The starting design was a helical minibinder of 74 residues, set against a largely helical surface of its target, a heme haloperoxidase family profile domain-containing protein from sordariomyceta. All structures and binding effects described here were computed, and none were measured.

Target sequence: MILKSTLLLCLAFTADAFAVRRGANDWSAPNVGDRRSPCPMVNALANHGYLPRNGLNVSLADLITGFTAAVNLDPAATTLVGQKALLTSTTGNNATFNLDDLNTHGIIEHDGSLSRNDIYFGDNHSFNMTIWESVASYFTDSTISIPTAAKARVARLQAAAAANPQFNLTADGTQFSFIETALYQSVFGNLDDGNARTDWVRVLFEKERLPFEEGFSRSASPITAAGILSLVNKVAAASI

Starting design: MTPEEVDKLLDDGILIEDKKERRKKLKEIMDIVVEAKKEDKELNGESIYYAKFIAMFLMPKEDVKYFYRKLAEN

Predicted complex (target, then binder):
Amino acid sequence: MILKSTLLLCLAFTADAFAVRRGANDWSAPNVGDRRSPCPMVNALANHGYLPRNGLNVSLADLITGFTAAVNLDPAATTLVGQKALLTSTTGNNATFNLDDLNTHGIIEHDGSLSRNDIYFGDNHSFNMTIWESVASYFTDSTISIPTAAKARVARLQAAAAANPQFNLTADGTQFSFIETALYQSVFGNLDDGNARTDWVRVLFEKERLPFEEGFSRSASPITAAGILSLVNKVAAASI
Amino acid sequence: MTPEEVDKLLDDGILIEDKKERRKKLKEIMDIVVEAKKEDKELNGESIYYAKFIAMFLMPKEDVKYFYRKLAEN
Repeated sequence: MILKSTLLLCLAFTADAFAVRRGANDWSAPNVGDRRSPCPMVNALANHGYLPRNGLNVSLADLITGFTAAVNLDPAATTLVGQKALLTSTTGNNATFNLDDLNTHGIIEHDGSLSRNDIYFGDNHSFNMTIWESVASYFTDSTISIPTAAKARVARLQAAAAANPQFNLTADGTQFSFIETALYQSVFGNLDDGNARTDWVRVLFEKERLPFEEGFSRSASPITAAGILSLVNKVAAASI
Repeated sequence: MTPEEVDKLLDDGILIEDKKERRKKLKEIMDIVVEAKKEDKELNGESIYYAKFIAMFLMPKEDVKYFYRKLAEN
């Protein structure tokens, strides 16, 4: 019986060691002082450690590595948006940015985003449940069709234009508005017809977590820049 | 050229890290795209749209105007 007590202690120590260890890409909420962005996907990647968890000094190489590993976004696709992200930099190094630099209005961040308020109201950074639910209320099926995603996007833009006397969507802002929808359609659905899983999309936006526990897995095929833009065209066609 | 070859050429241009070198290479790529469109009337409209998007996003306005004009000429 003495050996039982000693063995139990050894097993308890071993179990505690395994139980407390976090895998490199396990989800964790941001610590105090960690930087995040107005983009749920960027935040989810940082929360999983696919991007620097502190959100500081993020490079284009970090973005490419992180988005490829997490969701199989092709390097060309990541580079198109990532080059714009570098324009927001406050790090003093033009090759890096902090994730909250992305709050900079009119570069990537735009009026009428799916889950953040417009900068006119003072906070374009924080997840806004009221705004998000106005979008997500369109998602009544188990998957989000391209026509449904398009209706939700248009409804959000119309609400923003009605409420915000300075509402303005530039040519670049219009493209990022479409890309915001095409990205979740491609990552949680597919490049051909979207049909993103509603539950996966809600986990991403509401929890800023990749929905691995809900059955999501990284796409086996690269999500190409050409494929994203093909989806953008389909969303645009459905938005008329 | 096939649509896949055009898309790859554009992807390779995007991935050039040095801004000056990328800008120079994209100009060369856009000339190739213009010639490919002239020689293959069935070239995929999506690959031409992709080229236009890249030009608008990554190239100076003068080069964008030149490229769009050359595409419109045939």

On binder helix 1, I14 rested against target A76, T79 and L80, L15 met target P75, and D11 lay against target A76, near the target's acidic D74. On helix 3, E46 hydrogen-bonded to target S230, while Y49 and Y50 together covered target A225, A226, L229 and N233. Further along, F53 bridged target Q175 and L229, F57 contacted target L80, K84 and F176, and L58 also touched L80.

Each trial made one edit to the baseline, the best design up to that point.

## Trial 1: I14->L

The edit I14->L changed the helix 1 residue lying against target A76, T79 and L80. Predicted binding was essentially unchanged, and the baseline stayed. Leucine kept the same partners, suggesting that this patch accepts different aliphatic shapes. Elsewhere, binder R22 gained a hydrogen bond to target Q83 and F57 reached target Q175, while L58 left target L80.

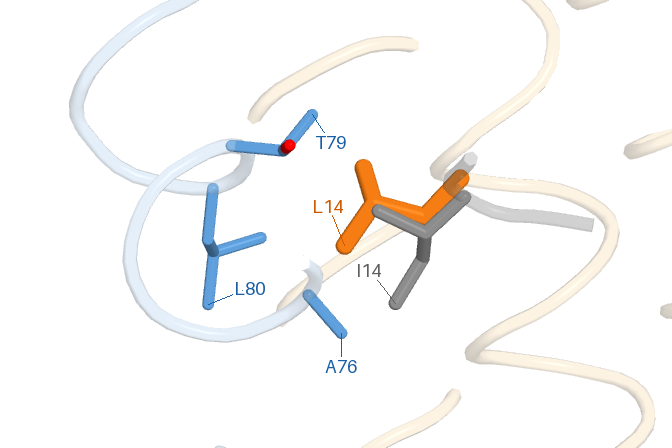
I14->L is shown with the old side chain in gray, the new one in orange, and target A76, T79 and L80 in blue. Dashes in these pictures mark polar contacts in a single prediction; a bond that most other predictions lack is treated as absent in the text.

## Trial 2: R22->N

On helix 2, R22->N replaced an arginine that only grazed target Q83. The variant was a far poorer predicted binder and was dropped. It could not be placed reliably on the target. Asparagine's shorter reach may have mattered, but so faint an original contact does not explain so large a loss.

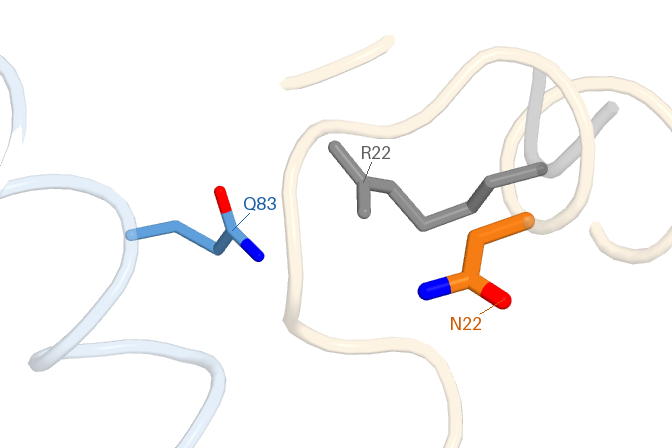
R22->N is shown near target Q83, with the variant laid onto the earlier design's pose.

## Trial 3: E46->D

The edit E46->D shortened the acidic helix 3 residue that hydrogen-bonded to target S230. It was predicted to boost binding and entered the baseline. Aspartate preserved the hydrogen bond and also packed against S230, so the shorter side chain may have seated its polar end more snugly.

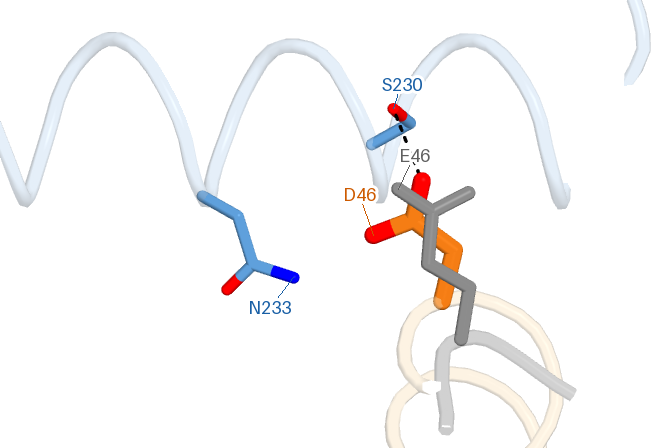
E46->D is shown with target S230 and N233.

## Trial 4: R22->N

With D46 in place, R22->N again removed the arginine that brushed target Q83. The calculation strongly disfavored the edit, and arginine stayed. Once more no reliable bound arrangement emerged, which suggests that the penalty did not depend on which acid occupied binder position 46.

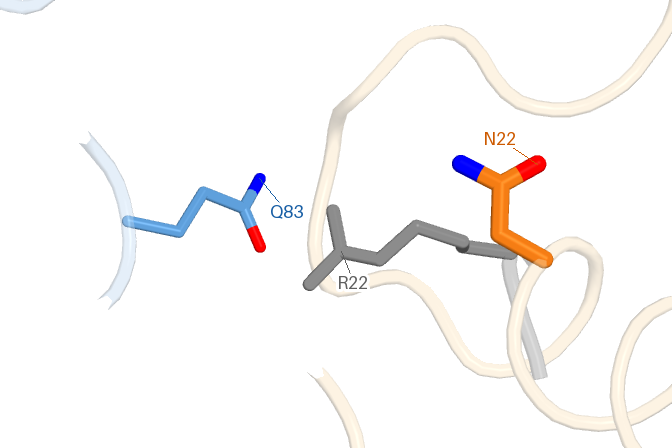
R22->N is shown beside target Q83.

## Trial 5: D11->Y

On helix 1, D11->Y put an aromatic ring in place of an aspartate that touched target A76 and sat near the like charge of target D74. The variant underperformed in silico by a wide margin and was set aside. Tyrosine still met A76, and binder D46 gained a hydrogen bond to target N233, but D7 lost its contact with target A226. The bulky ring may have shifted helix 1, outweighing any relief of charge repulsion.

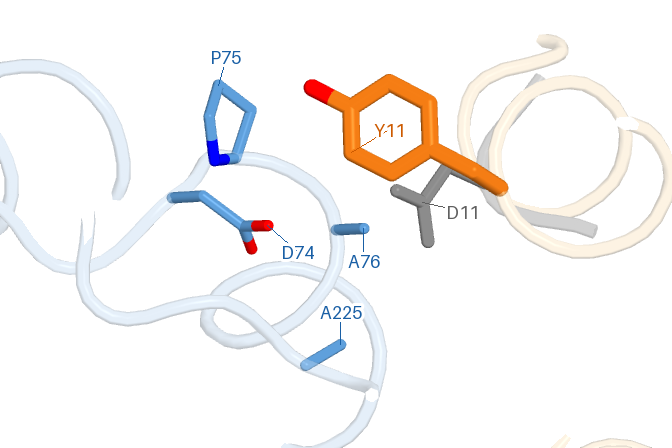
D11->Y is shown with target D74, P75, A76 and A225.

## Trial 6: I54->V

The edit I54->V trimmed a helix 3 residue that had no consistent contact with the target. The result was a far better predicted binder and became the baseline. Valine itself only skimmed target L80, but binder D46 added a hydrogen bond to target N233, and F57 and L58 gained packing against target L80 and Q83, respectively. The benefit was probably indirect, with the smaller side chain letting helix 3 settle against the target.

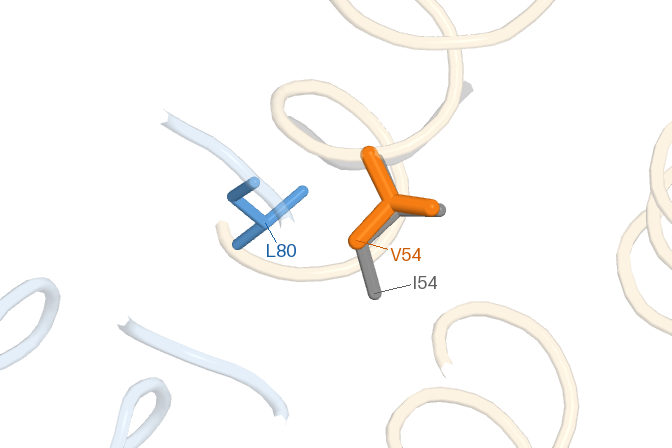
I54->V is shown beside target L80.

## Trial 7: D11->S

With D11->S, a small neutral residue replaced the aspartate lying against target A76 and near target D74. The calculation had no clear preference, so D11 remained. Serine made only glancing contact with A76, while binder Y49 picked up target Q175. Either the repulsion from D74 cost little, or its removal was offset by weaker packing.

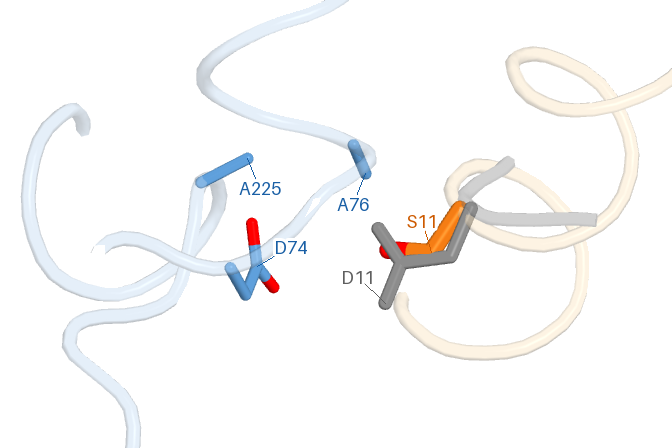
D11->S is shown with target D74, A76 and A225.

## Trial 8: F57->Y

The edit F57->Y added a hydroxyl to the helix 3 ring nestled among target L80, K84, Q175 and F176. It was predicted to diminish binding and was not kept. Tyrosine held on to K84 and F176 but lost L80 and Q175, and binder M56 also lost Q175. A hydroxyl needs both room and a polar partner, and this site may have offered neither.

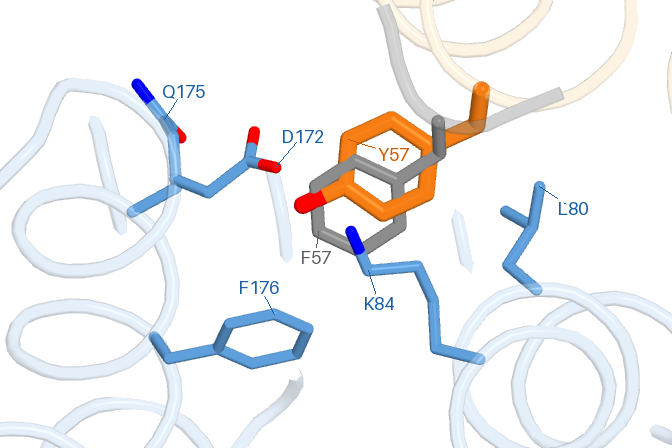
F57->Y is shown with target L80, K84, D172, Q175 and F176.

## Trial 9: F53->V

On helix 3, F53->V substituted a small branched side chain for a ring that touched target L80, Q175, I179 and L229. The variant outperformed the baseline in silico and replaced it. Valine retained only L229, yet three other binder residues gained packing: R22 on target Q83, Y49 on target Q175 and M56 on target D172. Despite its own broad contacts, the ring may have held the rest of the binder away from the surface.

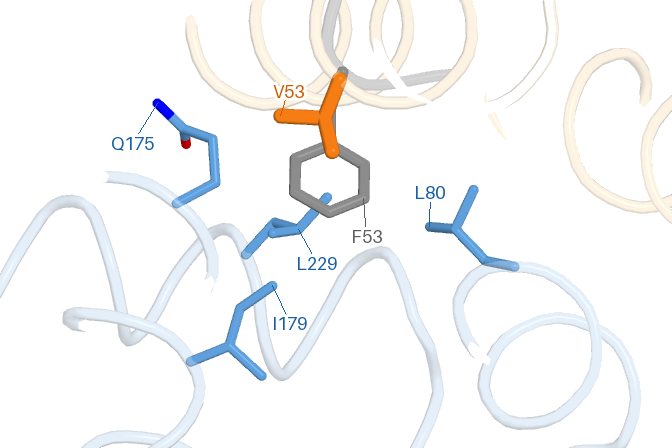
F53->V is shown with target L80, Q175, I179 and L229.

## Trial 10: M56->Q

The edit M56->Q placed an amide on helix 3 where methionine had lain against target A171, D172 and Q175. Predicted binding held level, and methionine stayed. Glutamine hydrogen-bonded to D172, Q175 and the backbone of A171, while binder R22 lost its packing on target Q83. The new bonds may only have repaid the lost packing and the cost of stripping water from the amide.

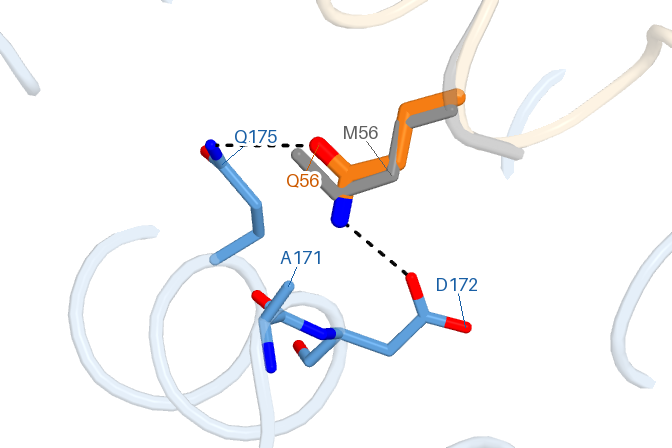
M56->Q is shown with target A171, D172 and Q175.

## Trial 11: R22->Q

On helix 2, R22->Q replaced the arginine that now rested against target Q83. The two designs performed alike in silico, leaving the baseline unchanged. Glutamine formed a hydrogen bond to Q83, and binder K19 came into contact with that residue too. A positive charge at position 22 thus seemed dispensable, and the contrast with asparagine pointed to length or helix-forming tendency.

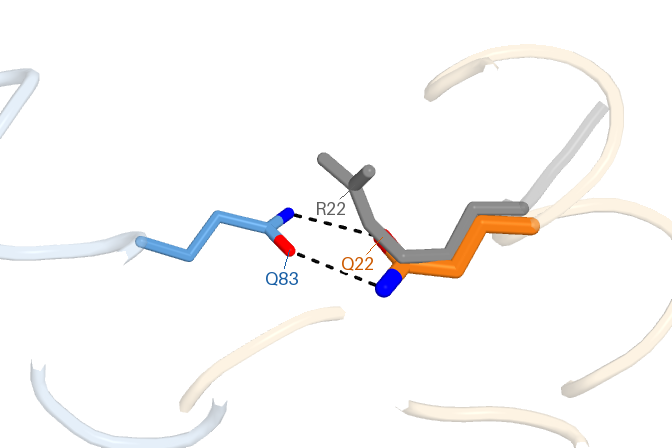
R22->Q is shown beside target Q83.

## Trial 12: I14->V

The edit I14->V took one carbon from the helix 1 side chain facing target A76, T79 and L80. It was neither favored nor disfavored by the calculation, and I14 was retained. Valine reached the same residues, as leucine had, so a modest hydrophobic side chain appeared sufficient.

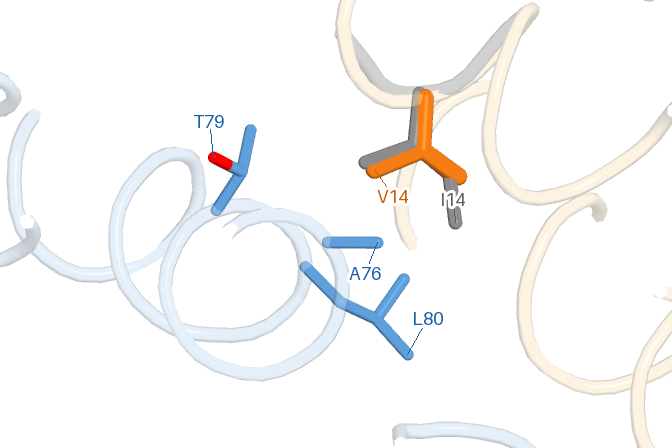
I14->V is shown with target A76, T79 and L80.

## Trial 13: D46->Q

On helix 3, D46->Q exchanged the aspartate hydrogen-bonded to target S230 and N233 for a longer, neutral amide. The variant was a comparable predicted binder and was not carried forward. Glutamine lay against both residues but hydrogen-bonded only to N233. Close polar contact with this pair probably mattered more than a negative charge.

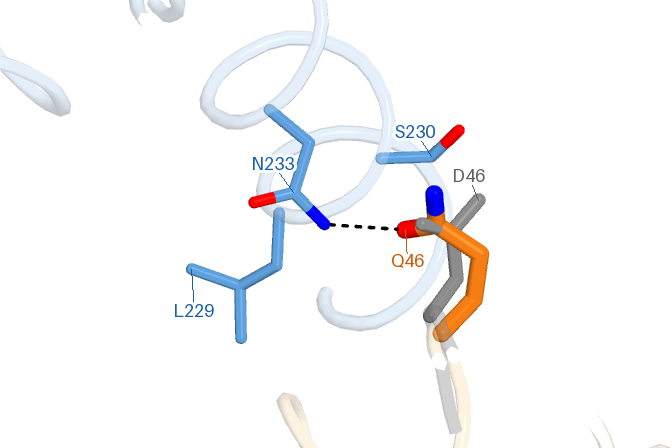
D46->Q is shown with target L229, S230 and N233.

## Trial 14: D7->A

The edit D7->A removed the carboxylate from a helix 1 residue touching target A226. It had little predicted effect on binding, and the baseline stood. Alanine scarcely reached A226, and binder R22 lost its packing on target Q83, suggesting that neither contact contributed much.

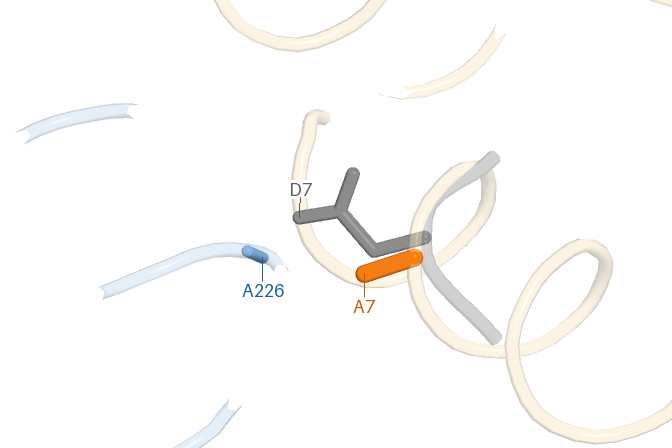
D7->A is shown beside target A226.

## Trial 15: D7->I

With D7->I, a branched hydrophobic residue took the aspartate's place against target A226. The variant roughly matched the baseline in silico and was not adopted. Isoleucine maintained the contact, but the target's small alanine probably offered little nonpolar surface to bury.

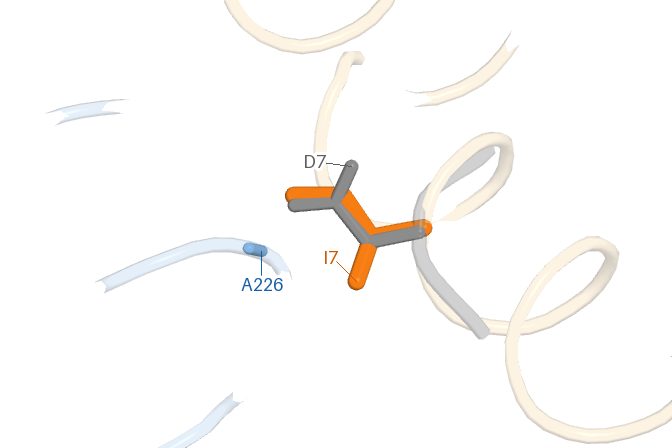
D7->I is shown beside target A226.

## Trial 16: D7->E

The edit D7->E lengthened the side chain next to target A226 while conserving its charge. Computed binding was about the same, so D7 remained. Glutamate also rested on A226. Taken with alanine and isoleucine, this suggested a position fairly indifferent to size and charge.

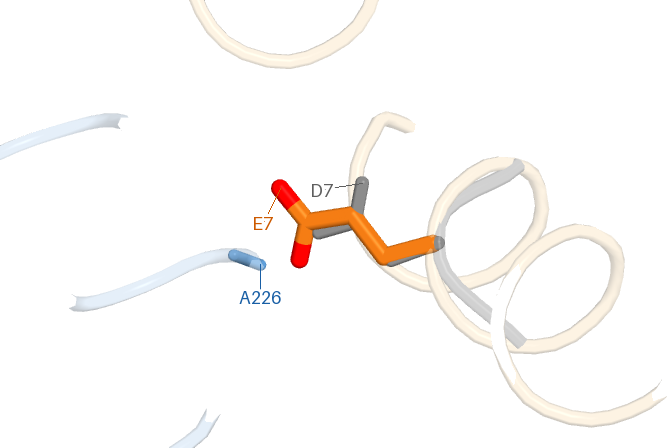
D7->E is shown beside target A226.

## Trial 17: R22->V

On helix 2, R22->V swapped the arginine contacting target Q83 for a short, nonpolar residue. The edit was predicted to diminish binding sharply and was discarded. No dependable placement on the target was obtained, so new contacts could not be assigned. Like asparagine, valine is shorter and less suited to helices than arginine or glutamine, and either property could have been responsible.

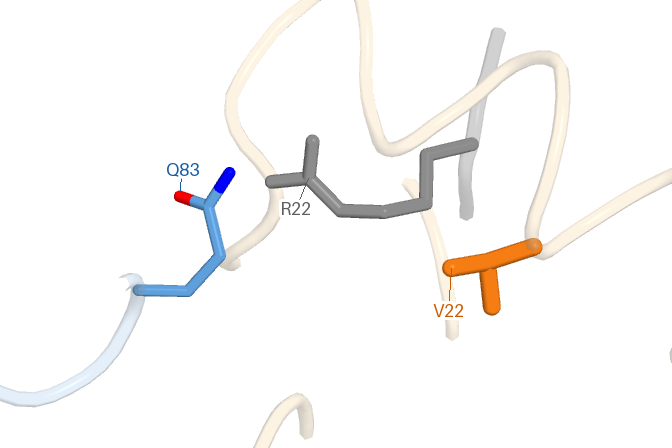
R22->V is shown near target Q83, with the variant superimposed on the earlier design's pose.

## Trial 18: R22->E

The edit R22->E reversed the charge of the residue lying against target Q83. This variant greatly underperformed in silico, and arginine was kept. Its position on the target was too uncertain to interpret. Because the similarly sized glutamine had been tolerated, the negative charge was the likely cause, although the contacts did not reveal why.

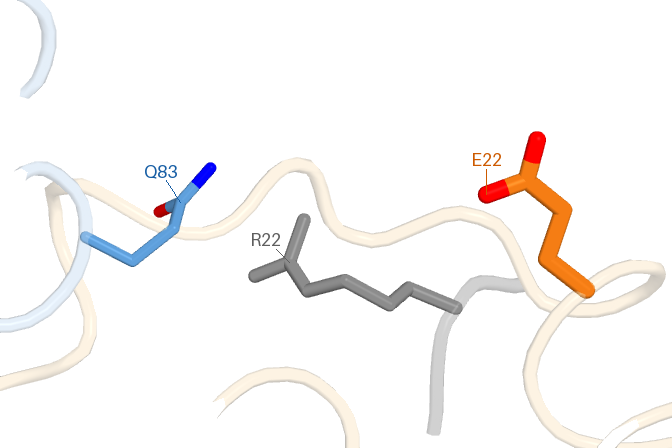
R22->E is shown near target Q83, with the variant laid onto the earlier design's pose.

## The final design and the target's preferences

The best design overall was the one from trial 9. It carried E46->D, I54->V and F53->V, each of which made a helix 3 side chain smaller. It was a far better predicted binder than the start, and its interface was modelled with confidence.

Final design: MTPEEVDKLLDDGILIEDKKERRKKLKEIMDIVVEAKKEDKELNGDSIYYAKVVAMFLMPKEDVKYFYRKLAEN

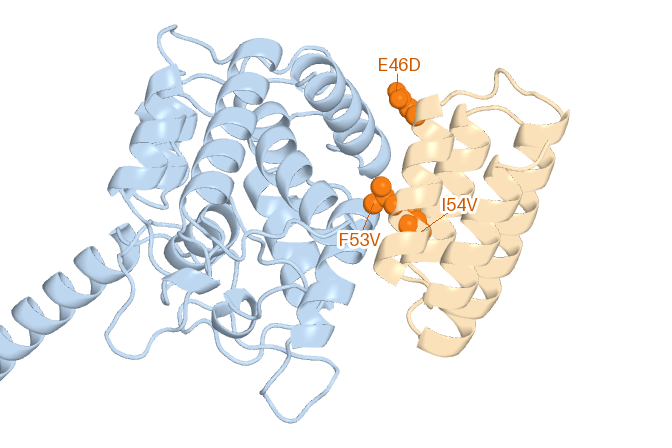
The final complex is shown with the target in pale blue, the binder in pale orange, and the side chains changed by E46->D, F53->V and I54->V as orange spheres.

The predictions favored an interface carried mainly by binder helix 3. At position 46, aspartate suited target S230 and N233 better than glutamate, and glutamine served about as well as aspartate. Valines were preferred at 53 and 54, apparently because they let neighboring residues engage. Phenylalanine was preferred at 57, among target L80, K84, Q175, F176 and I179, while 56 accepted methionine or glutamine. Binder Y49 and Y50 covered the target helix around L229, with Y49 also hydrogen-bonding to target Q175, and L58 met target L80 and Q83, though these three were never varied.

On helix 1, isoleucine, leucine or valine at 14 fitted target A76, T79 and L80. Position 11 accepted the small aspartate or serine, and 7 tolerated every residue tried. On helix 2, the predictions favored a long, polar, non-acidic side chain at 22, either arginine or glutamine, facing target Q83. They argued most strongly against asparagine, valine or glutamate at 22, tyrosine at 11 and isoleucine at 54, and also against phenylalanine at 53 and tyrosine at 57.